Q: Which surface of the target does the binder cover? The target is a SecDF P1 head subdomain-containing protein from Stenotrophomonas, and the design is a 68-residue minibinder.

Target sequence: MDVRLSAVDVAGKDAGVPWQDEWLTLRQPPIANSADIADVRAVPDGNGLTVLQIRYRPEAHRRIHDGTAALVGQRIAISVDGRVVTVATVQGPFSESMGLSGLPGKDEARELARHITGK

Starting binder: SSEDEYFFRRFSVSVYDKNGNEFIMNIPLYIPKGASEEEIWEILKKIAEEKGYKLFLFADSSSYLPKQ

A model of the two together, with the target as the first chain:
Amino acid sequence: MDVRLSAVDVAGKDAGVPWQDEWLTLRQPPIANSADIADVRAVPDGNGLTVLQIRYRPEAHRRIHDGTAALVGQRIAISVDGRVVTVATVQGPFSESMGLSGLPGKDEARELARHITGK
Amino acid sequence: SSEDEYFFRRFSVSVYDKNGNEFIMNIPLYIPKGASEEEIWEILKKIAEEKGYKLFLFADSSSYLPKQ
Repeated sequence: MDVRLSAVDVAGKDAGVPWQDEWLTLRQPPIANSADIADVRAVPDGNGLTVLQIRYRPEAHRRIHDGTAALVGQRIAISVDGRVVTVATVQGPFSESMGLSGLPGKDEARELARHITGK
Repeated sequence: SSEDEYFFRRFSVSVYDKNGNEFIMNIPLYIPKGASEEEIWEILKKIAEEKGYKLFLFADSSSYLPKQ
């Protein structure tokens, strides 16, 4: 399972990876990849939505912190096997985890977590 | 044509509390169709600050379900 956390740029039509009605270039090298992920969990938020939390291994925390600090005001993407599954805007550095919300149910969130982790 | 259309959007907002603990909020908003990323961030930041949190990441969470 090839999971990447990458800075993104807008690409020309059909030149990048699609996301909604955009085309995106995933900037190389990725900030983090599958080897950097310690765990993925799906947790209900009490409003009928589920939070998917990606936790990173401590060995990657400095690289992720420095990479995200350099990207304040810019976008990052999570991709799985080359497919963009989310895009988020960085407003401060982070290192330990990141979260995704708005999934319609716990089964969908668990499936995505298994897909990301290979578990 | 004197006002933009408003859309209901859901945002995943990652925040730190005063002790540095991270957690995630889901914030639904009605926003003008043409709102910029900066406008959205300012709204979300204000909501987070009113609760005593510091926003570090946000995403439109309405549409990123995996495809089989």

A: It covers a patch of strands and loops. The binder's third strand pairs backbone to backbone with target T89, Q91 and G92, while its second strand faces target V51, S97 and G99. All structures and outcomes here are computed, so experiments might show something different.

Q: Taking the starting binder as the reference, how would you classify the F56L, S61T variant?

A: Affinity-reducing, by prediction. Binder F56 makes backbone hydrogen bonds with target Q91 and G92 and rests against F94, while binder S61 meets target S101. The variant cannot be placed reliably, so its contacts are unknown. Leucine may cover the site less well than a flat ring.

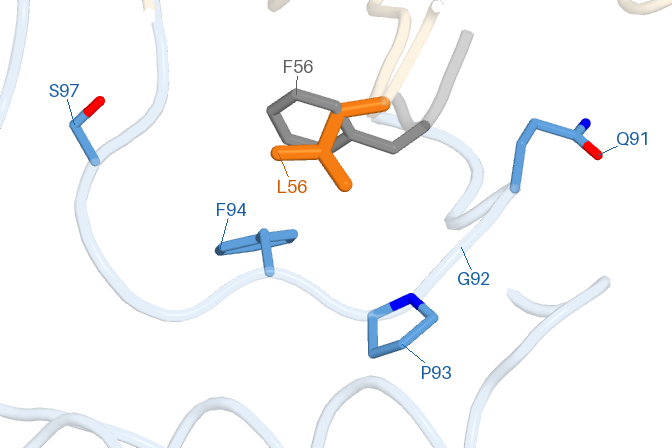
F56L near target Q91, G92 and F94, with the old side chain gray, the new one orange and target residues blue. Each close-up shows one of several predicted models, with close polar atoms joined by dashes; the description keeps to bonds found in a majority of the models.

Q: Is E22L with S61G better, worse or the same for binding?

A: Worse, as modelled, and its position is uncertain. Binder E22 hydrogen-bonds to target S97, which a leucine side chain cannot do. Glycine may also loosen the binder loop beside target S101.

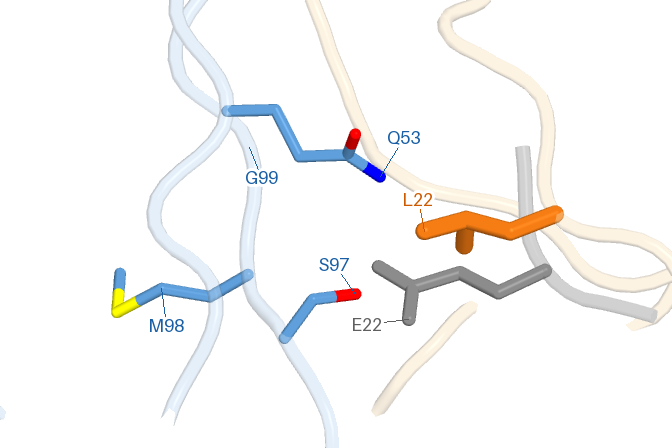
E22L overlaid on the reference pose, near target Q53 and S97.

Q: Can the E22R, A59K variant out-bind the reference?

A: No, it is predicted to fall short, with no dependable placement. Arginine reverses the charge facing target S97, and lysine puts a long, charged chain where alanine sits against target A88. Either could disturb the fit.

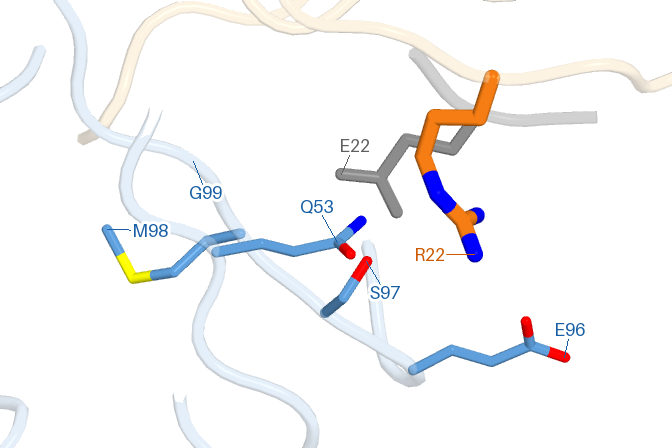
E22R overlaid on the reference pose, near target E96 and S97.

Q: How does F56Q with P66A bind compared with the reference?

A: More weakly, in the prediction, and without a clear pose. Binder P66 has no lasting target contact, so losing the ring beside target F94 is the more direct explanation, though removing proline could alter the loop.

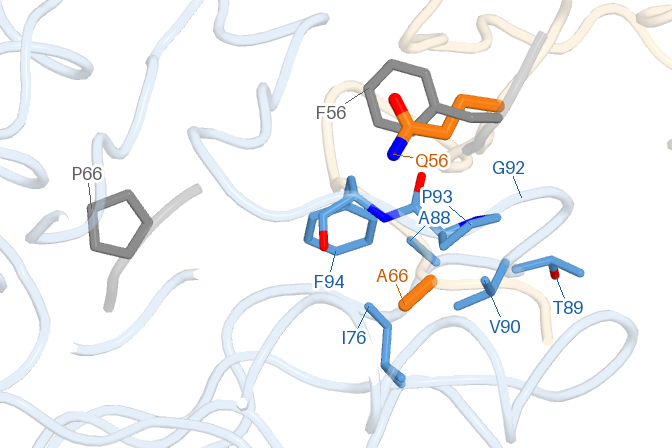
F56Q and P66A overlaid on the reference pose, with target G92, P93 and F94.

Q: How would you classify F56R with L57Y?

A: As reducing predicted affinity. Binder L57 sits among target I76, A88, V90, F94 and M98, a hydrophobic cluster. No reliable pose emerges, but tyrosine may be too bulky or polar there, and arginine replaces the neighbouring ring with a charge.

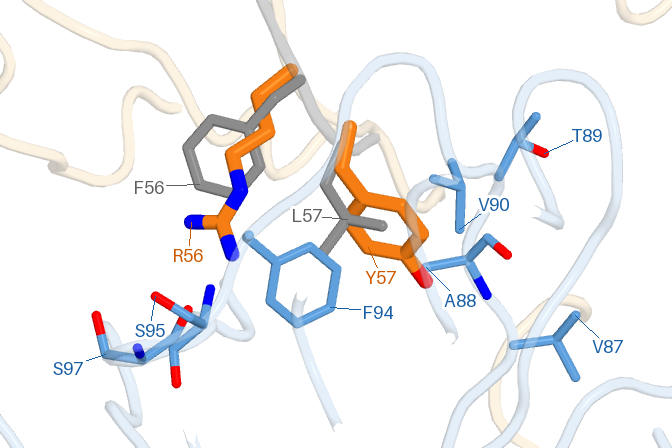
F56R and L57Y overlaid on the reference pose, near target A88, V90 and F94.

Q: Is S12V with F58D better, worse or the same?

A: Its computed binding is worse, and its placement unresolved. Binder S12 only grazes target S101, whereas binder F58 pairs with the backbone of target T89 and lies against Q91. Aspartate offers little packing surface and generally suits strands poorly, which may weaken that pairing.

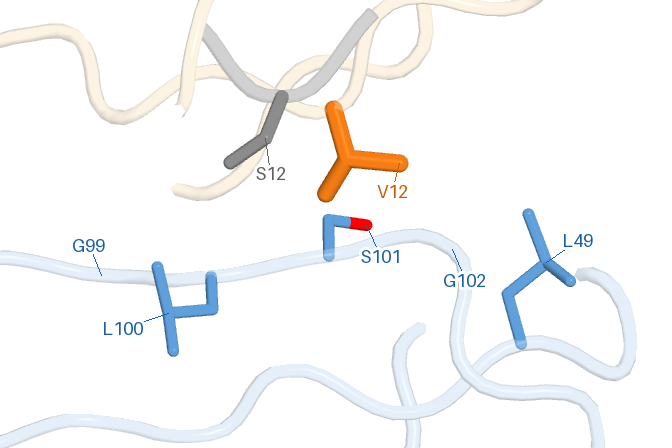
S12V overlaid on the reference pose, near target G99 and S101.

Q: Can Y16L with L57R out-bind the reference?

A: No, it is expected to fall short. Binder Y16 only brushes target P93 and F94. The new contacts are uncertain, but arginine at binder position 57 would bring a charge into the hydrophobic cluster, probably at a cost.

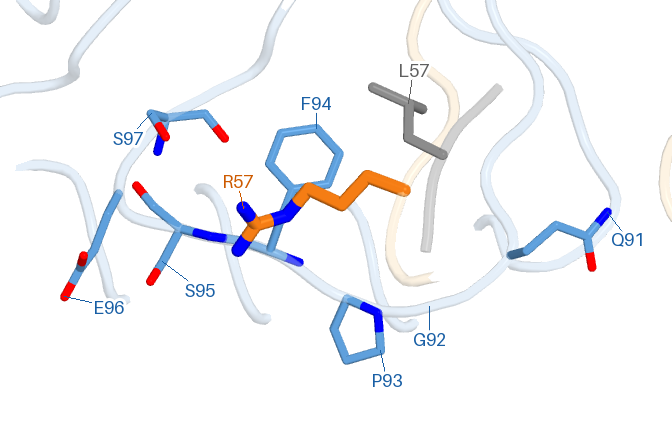
L57R overlaid on the reference pose, near target Q91, G92 and F94.

Q: Describe how the E22A, F58Y variant binds.

A: More weakly than the reference, as modelled, with no settled pose. Alanine removes the side chain that bonds to target S97. Tyrosine adds only a hydroxyl, and the old contacts do not reveal whether that matters.

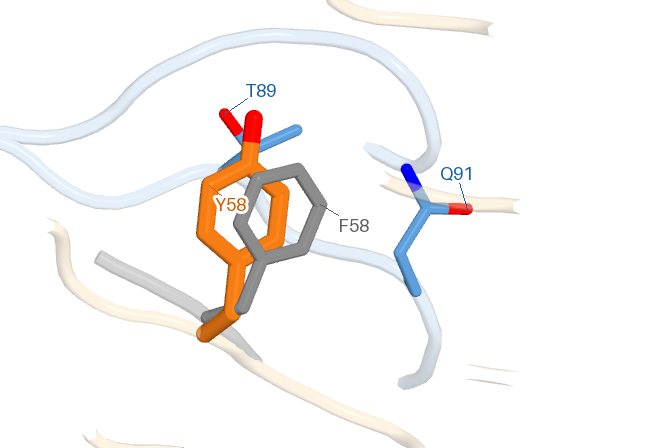
F58Y overlaid on the reference pose, near target T89 and Q91.

Q: Is S14N with S63Y affinity-enhancing, affinity-reducing or neutral?

A: Affinity-enhancing, by prediction, and it becomes the reference. Binder S14 only skims target G99, but the longer asparagine hydrogen-bonds to its backbone. Binder Y63 gives up serine's hydrogen bond to target Q20, keeping a faint contact.

Elsewhere, binder Y16 gains a hydrogen bond to the backbone of target P93 and binder Y64 meets target P104, although binder E22 now lies near the like charge of target E96. The new bonds plausibly outweigh the costs, but neither mutation is tested alone.

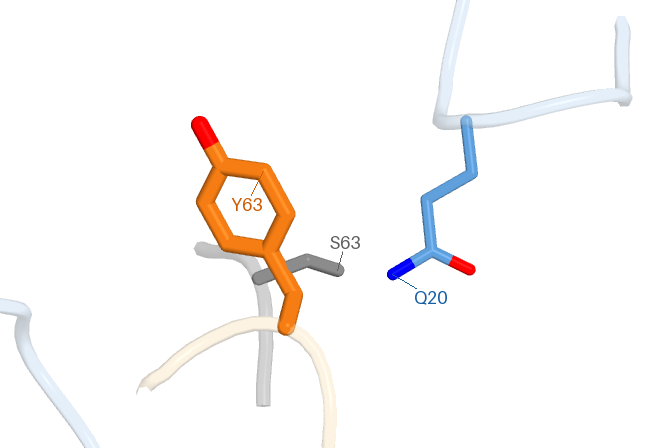
S63Y beside target Q20.

Q: Is E22W with F56W better, worse or the same as this reference?

A: Far worse in predicted binding, with no trustworthy placement. Tryptophan may crowd the strand pairing near target G92 and F94, and at binder position 22 it is unlikely to reproduce glutamate's hydrogen bonds to target S97.

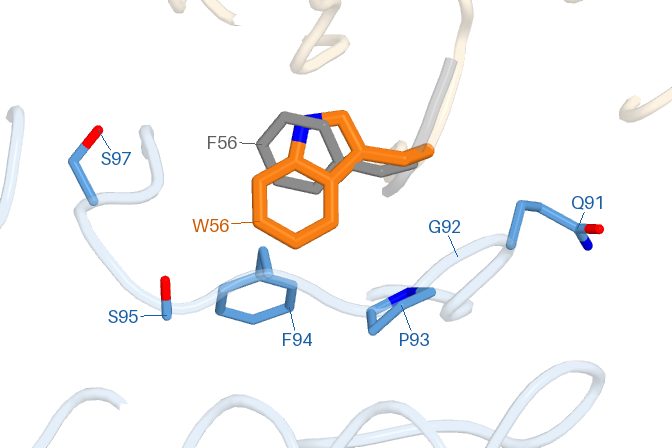
F56W overlaid on the reference pose, near target Q91, G92 and F94.

Q: Can Y16H with I24Y out-bind the reference?

A: Yes, by a large predicted margin, and both mutations carry forward. Binder Y24 keeps isoleucine's contacts with target V51 and G99, adds packing against Q53 and M98, and hydrogen-bonds to Q53 and S97. A ring with a polar tip seems well suited to this partly hydrophobic, partly polar surface.

Binder S12, M25 and N26 also gain hydrogen bonds to target S101. Binder H16 loses tyrosine's bond to target P93 and its contact with F94, so position 24 looks the likelier source of the gain, though that is an inference.

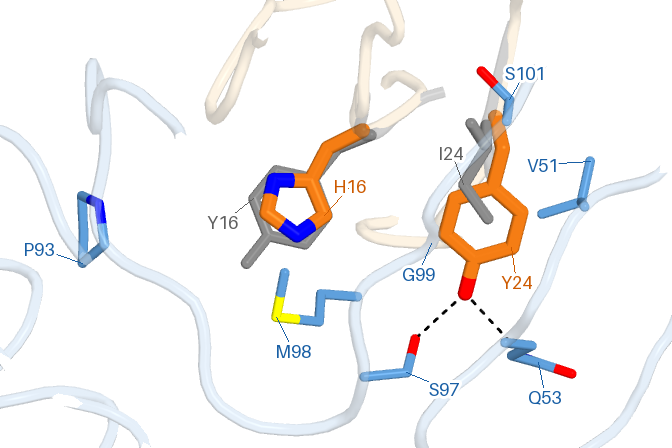
I24Y and Y16H with target V51, Q53, P93 and S97.

Q: How does Y24F with L65R bind by comparison?

A: Far more weakly, as computed. Binder F24 retains target V51 and G99 but loses the hydrogen bonds to Q53 and S97 and the packing against Q53 and M98. Binder S12, M25 and N26 lose contacts with target S101 too. Neither residue at binder position 65 holds a steady contact, which points toward the missing hydroxyl without excluding an effect of arginine.

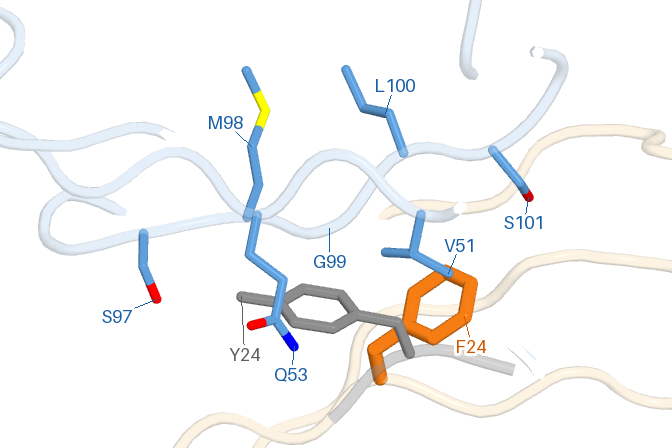
Y24F near target V51, Q53, S97 and G99.

Q: How would you classify L57R with Y64T?

A: Strongly affinity-reducing, by prediction, with its pose undetermined. Arginine again threatens the target's hydrophobic cluster, while threonine removes the binder ring lying along target S101, G102 and L103. Both may contribute.

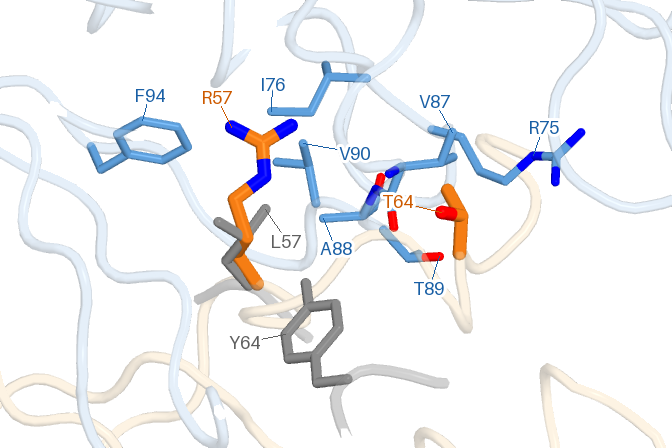
L57R and Y64T overlaid on the reference pose, with target I76, A88, V90 and F94.

Q: Is A59I with Y64V better, worse or the same?

A: Worse, as modelled. Binder I59 trades alanine's packing against target A88 for glancing contacts there and nearby. Binder V64 leaves target S101, G102 and L103 and merely grazes R83, and binder N26 loses its bond to the backbone of target S101. Isoleucine may be too large for its place, or valine too small.

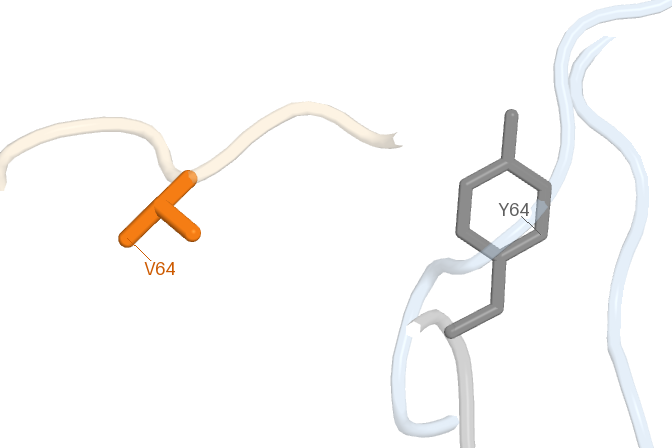
Y64V, with the old binder laid onto the new pose.

Q: Can G34S with W41F out-bind the reference?

A: Yes, it is predicted to, and it becomes the reference. Binder F41 rests against target Q91 as tryptophan does, and binder position 34 makes no stable target contact either way. The contacts do not explain this gain.

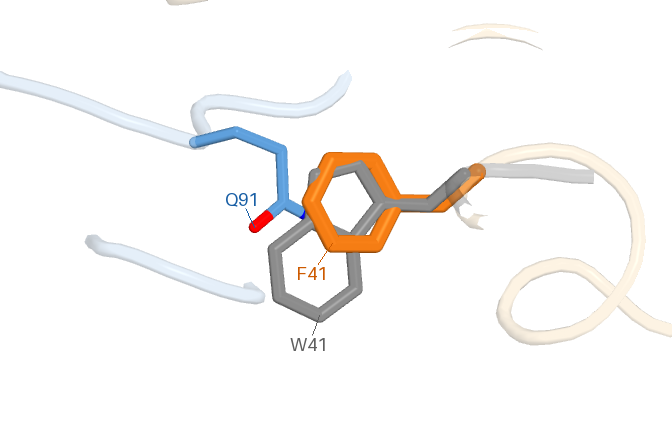
W41F beside target Q91.

Q: Describe how N14S with Y63W binds.

A: More weakly than the reference, in the prediction. Binder S14 loses the bond to the backbone of target G99, and binder W63 loses the packing that tyrosine by now makes against target W19 and Q20. Binder Y24 picks up target V43, D45 and G46, while binder S12, M25 and N26 lose their bonds to target S101, suggesting a shifted interface.

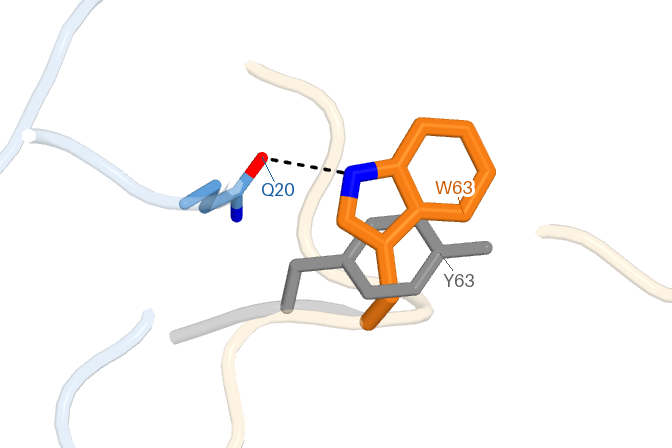
Y63W with target Q20, the old binder laid onto the new pose.

Q: How would you classify Y24S with L55E?

A: As sharply reducing expected affinity, with no reliable placement. Serine keeps a hydroxyl but probably cannot span target V51, Q53 and S97 as tyrosine does. Glutamate also puts a charge where binder L55 leans on target Q91.

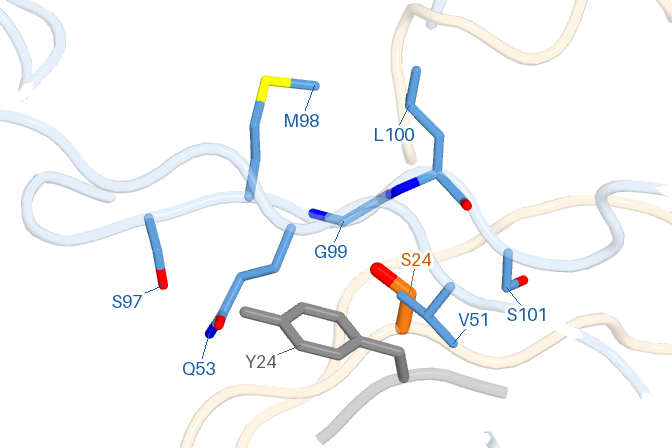
Y24S overlaid on the reference pose, near target V51, Q53 and S97.

Q: Is F56P with K67A better, worse or the same?

A: Far worse in computed binding, and its pose is unclear. Proline lacks both an aromatic ring and a backbone NH, so it probably disrupts the pairing with target Q91 and G92. Binder K67 has no persistent target contact to lose.

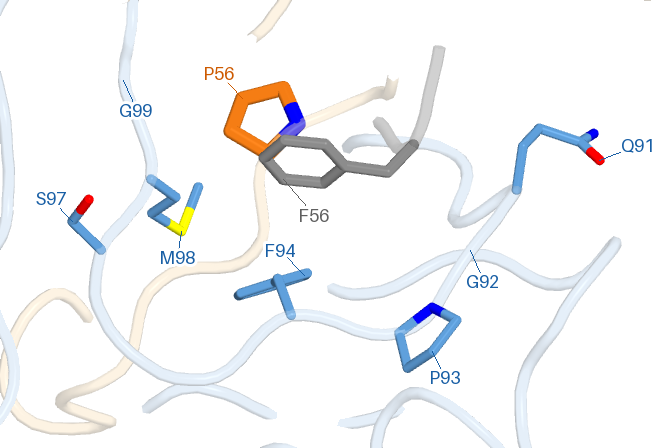
F56P overlaid on the reference pose, near target Q91, G92 and F94.

Q: Which design comes out best overall?

A: The one carrying S14N, Y16H, I24Y, G34S, W41F and S63Y. It is predicted to bind far better than the start, with a confidently modelled interface.

Final binder: SSEDEYFFRRFSVNVHDKNGNEFYMNIPLYIPKSASEEEIFEILKKIAEEKGYKLFLFADSSYYLPKQ

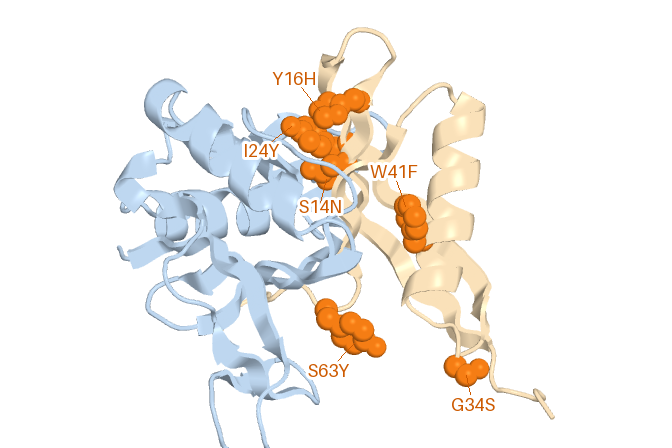
The whole final complex, with the target pale blue, the binder pale orange and side chains that differ from the start as orange spheres.

Q: What does this target want from a binder?

A: The predictions favor a binder strand paired with target T89, Q91 and G92, carrying phenylalanines at 56 and 58, leucine at 57 for the hydrophobic cluster, and a small alanine at 59. Binder L55 and F41 lie against target Q91.

They also favor tyrosine at binder position 24, combining packing with hydrogen bonds to target Q53 and S97. Around it, polar binder residues S12, N14, E22 and N26 bond along target S97, G99 and S101. In the binder's loop, Y63 covers target W19 and Q20, while binder Y64 reaches target T86, L100, S101 and L103.

Because the mutations come in pairs, each position's preference remains an inference. With that limit, the predictions argue against charges or proline in the pairing strand, replacing binder F56 or E22, shrinking binder Y64, and stripping binder Y24 of its ring or hydroxyl.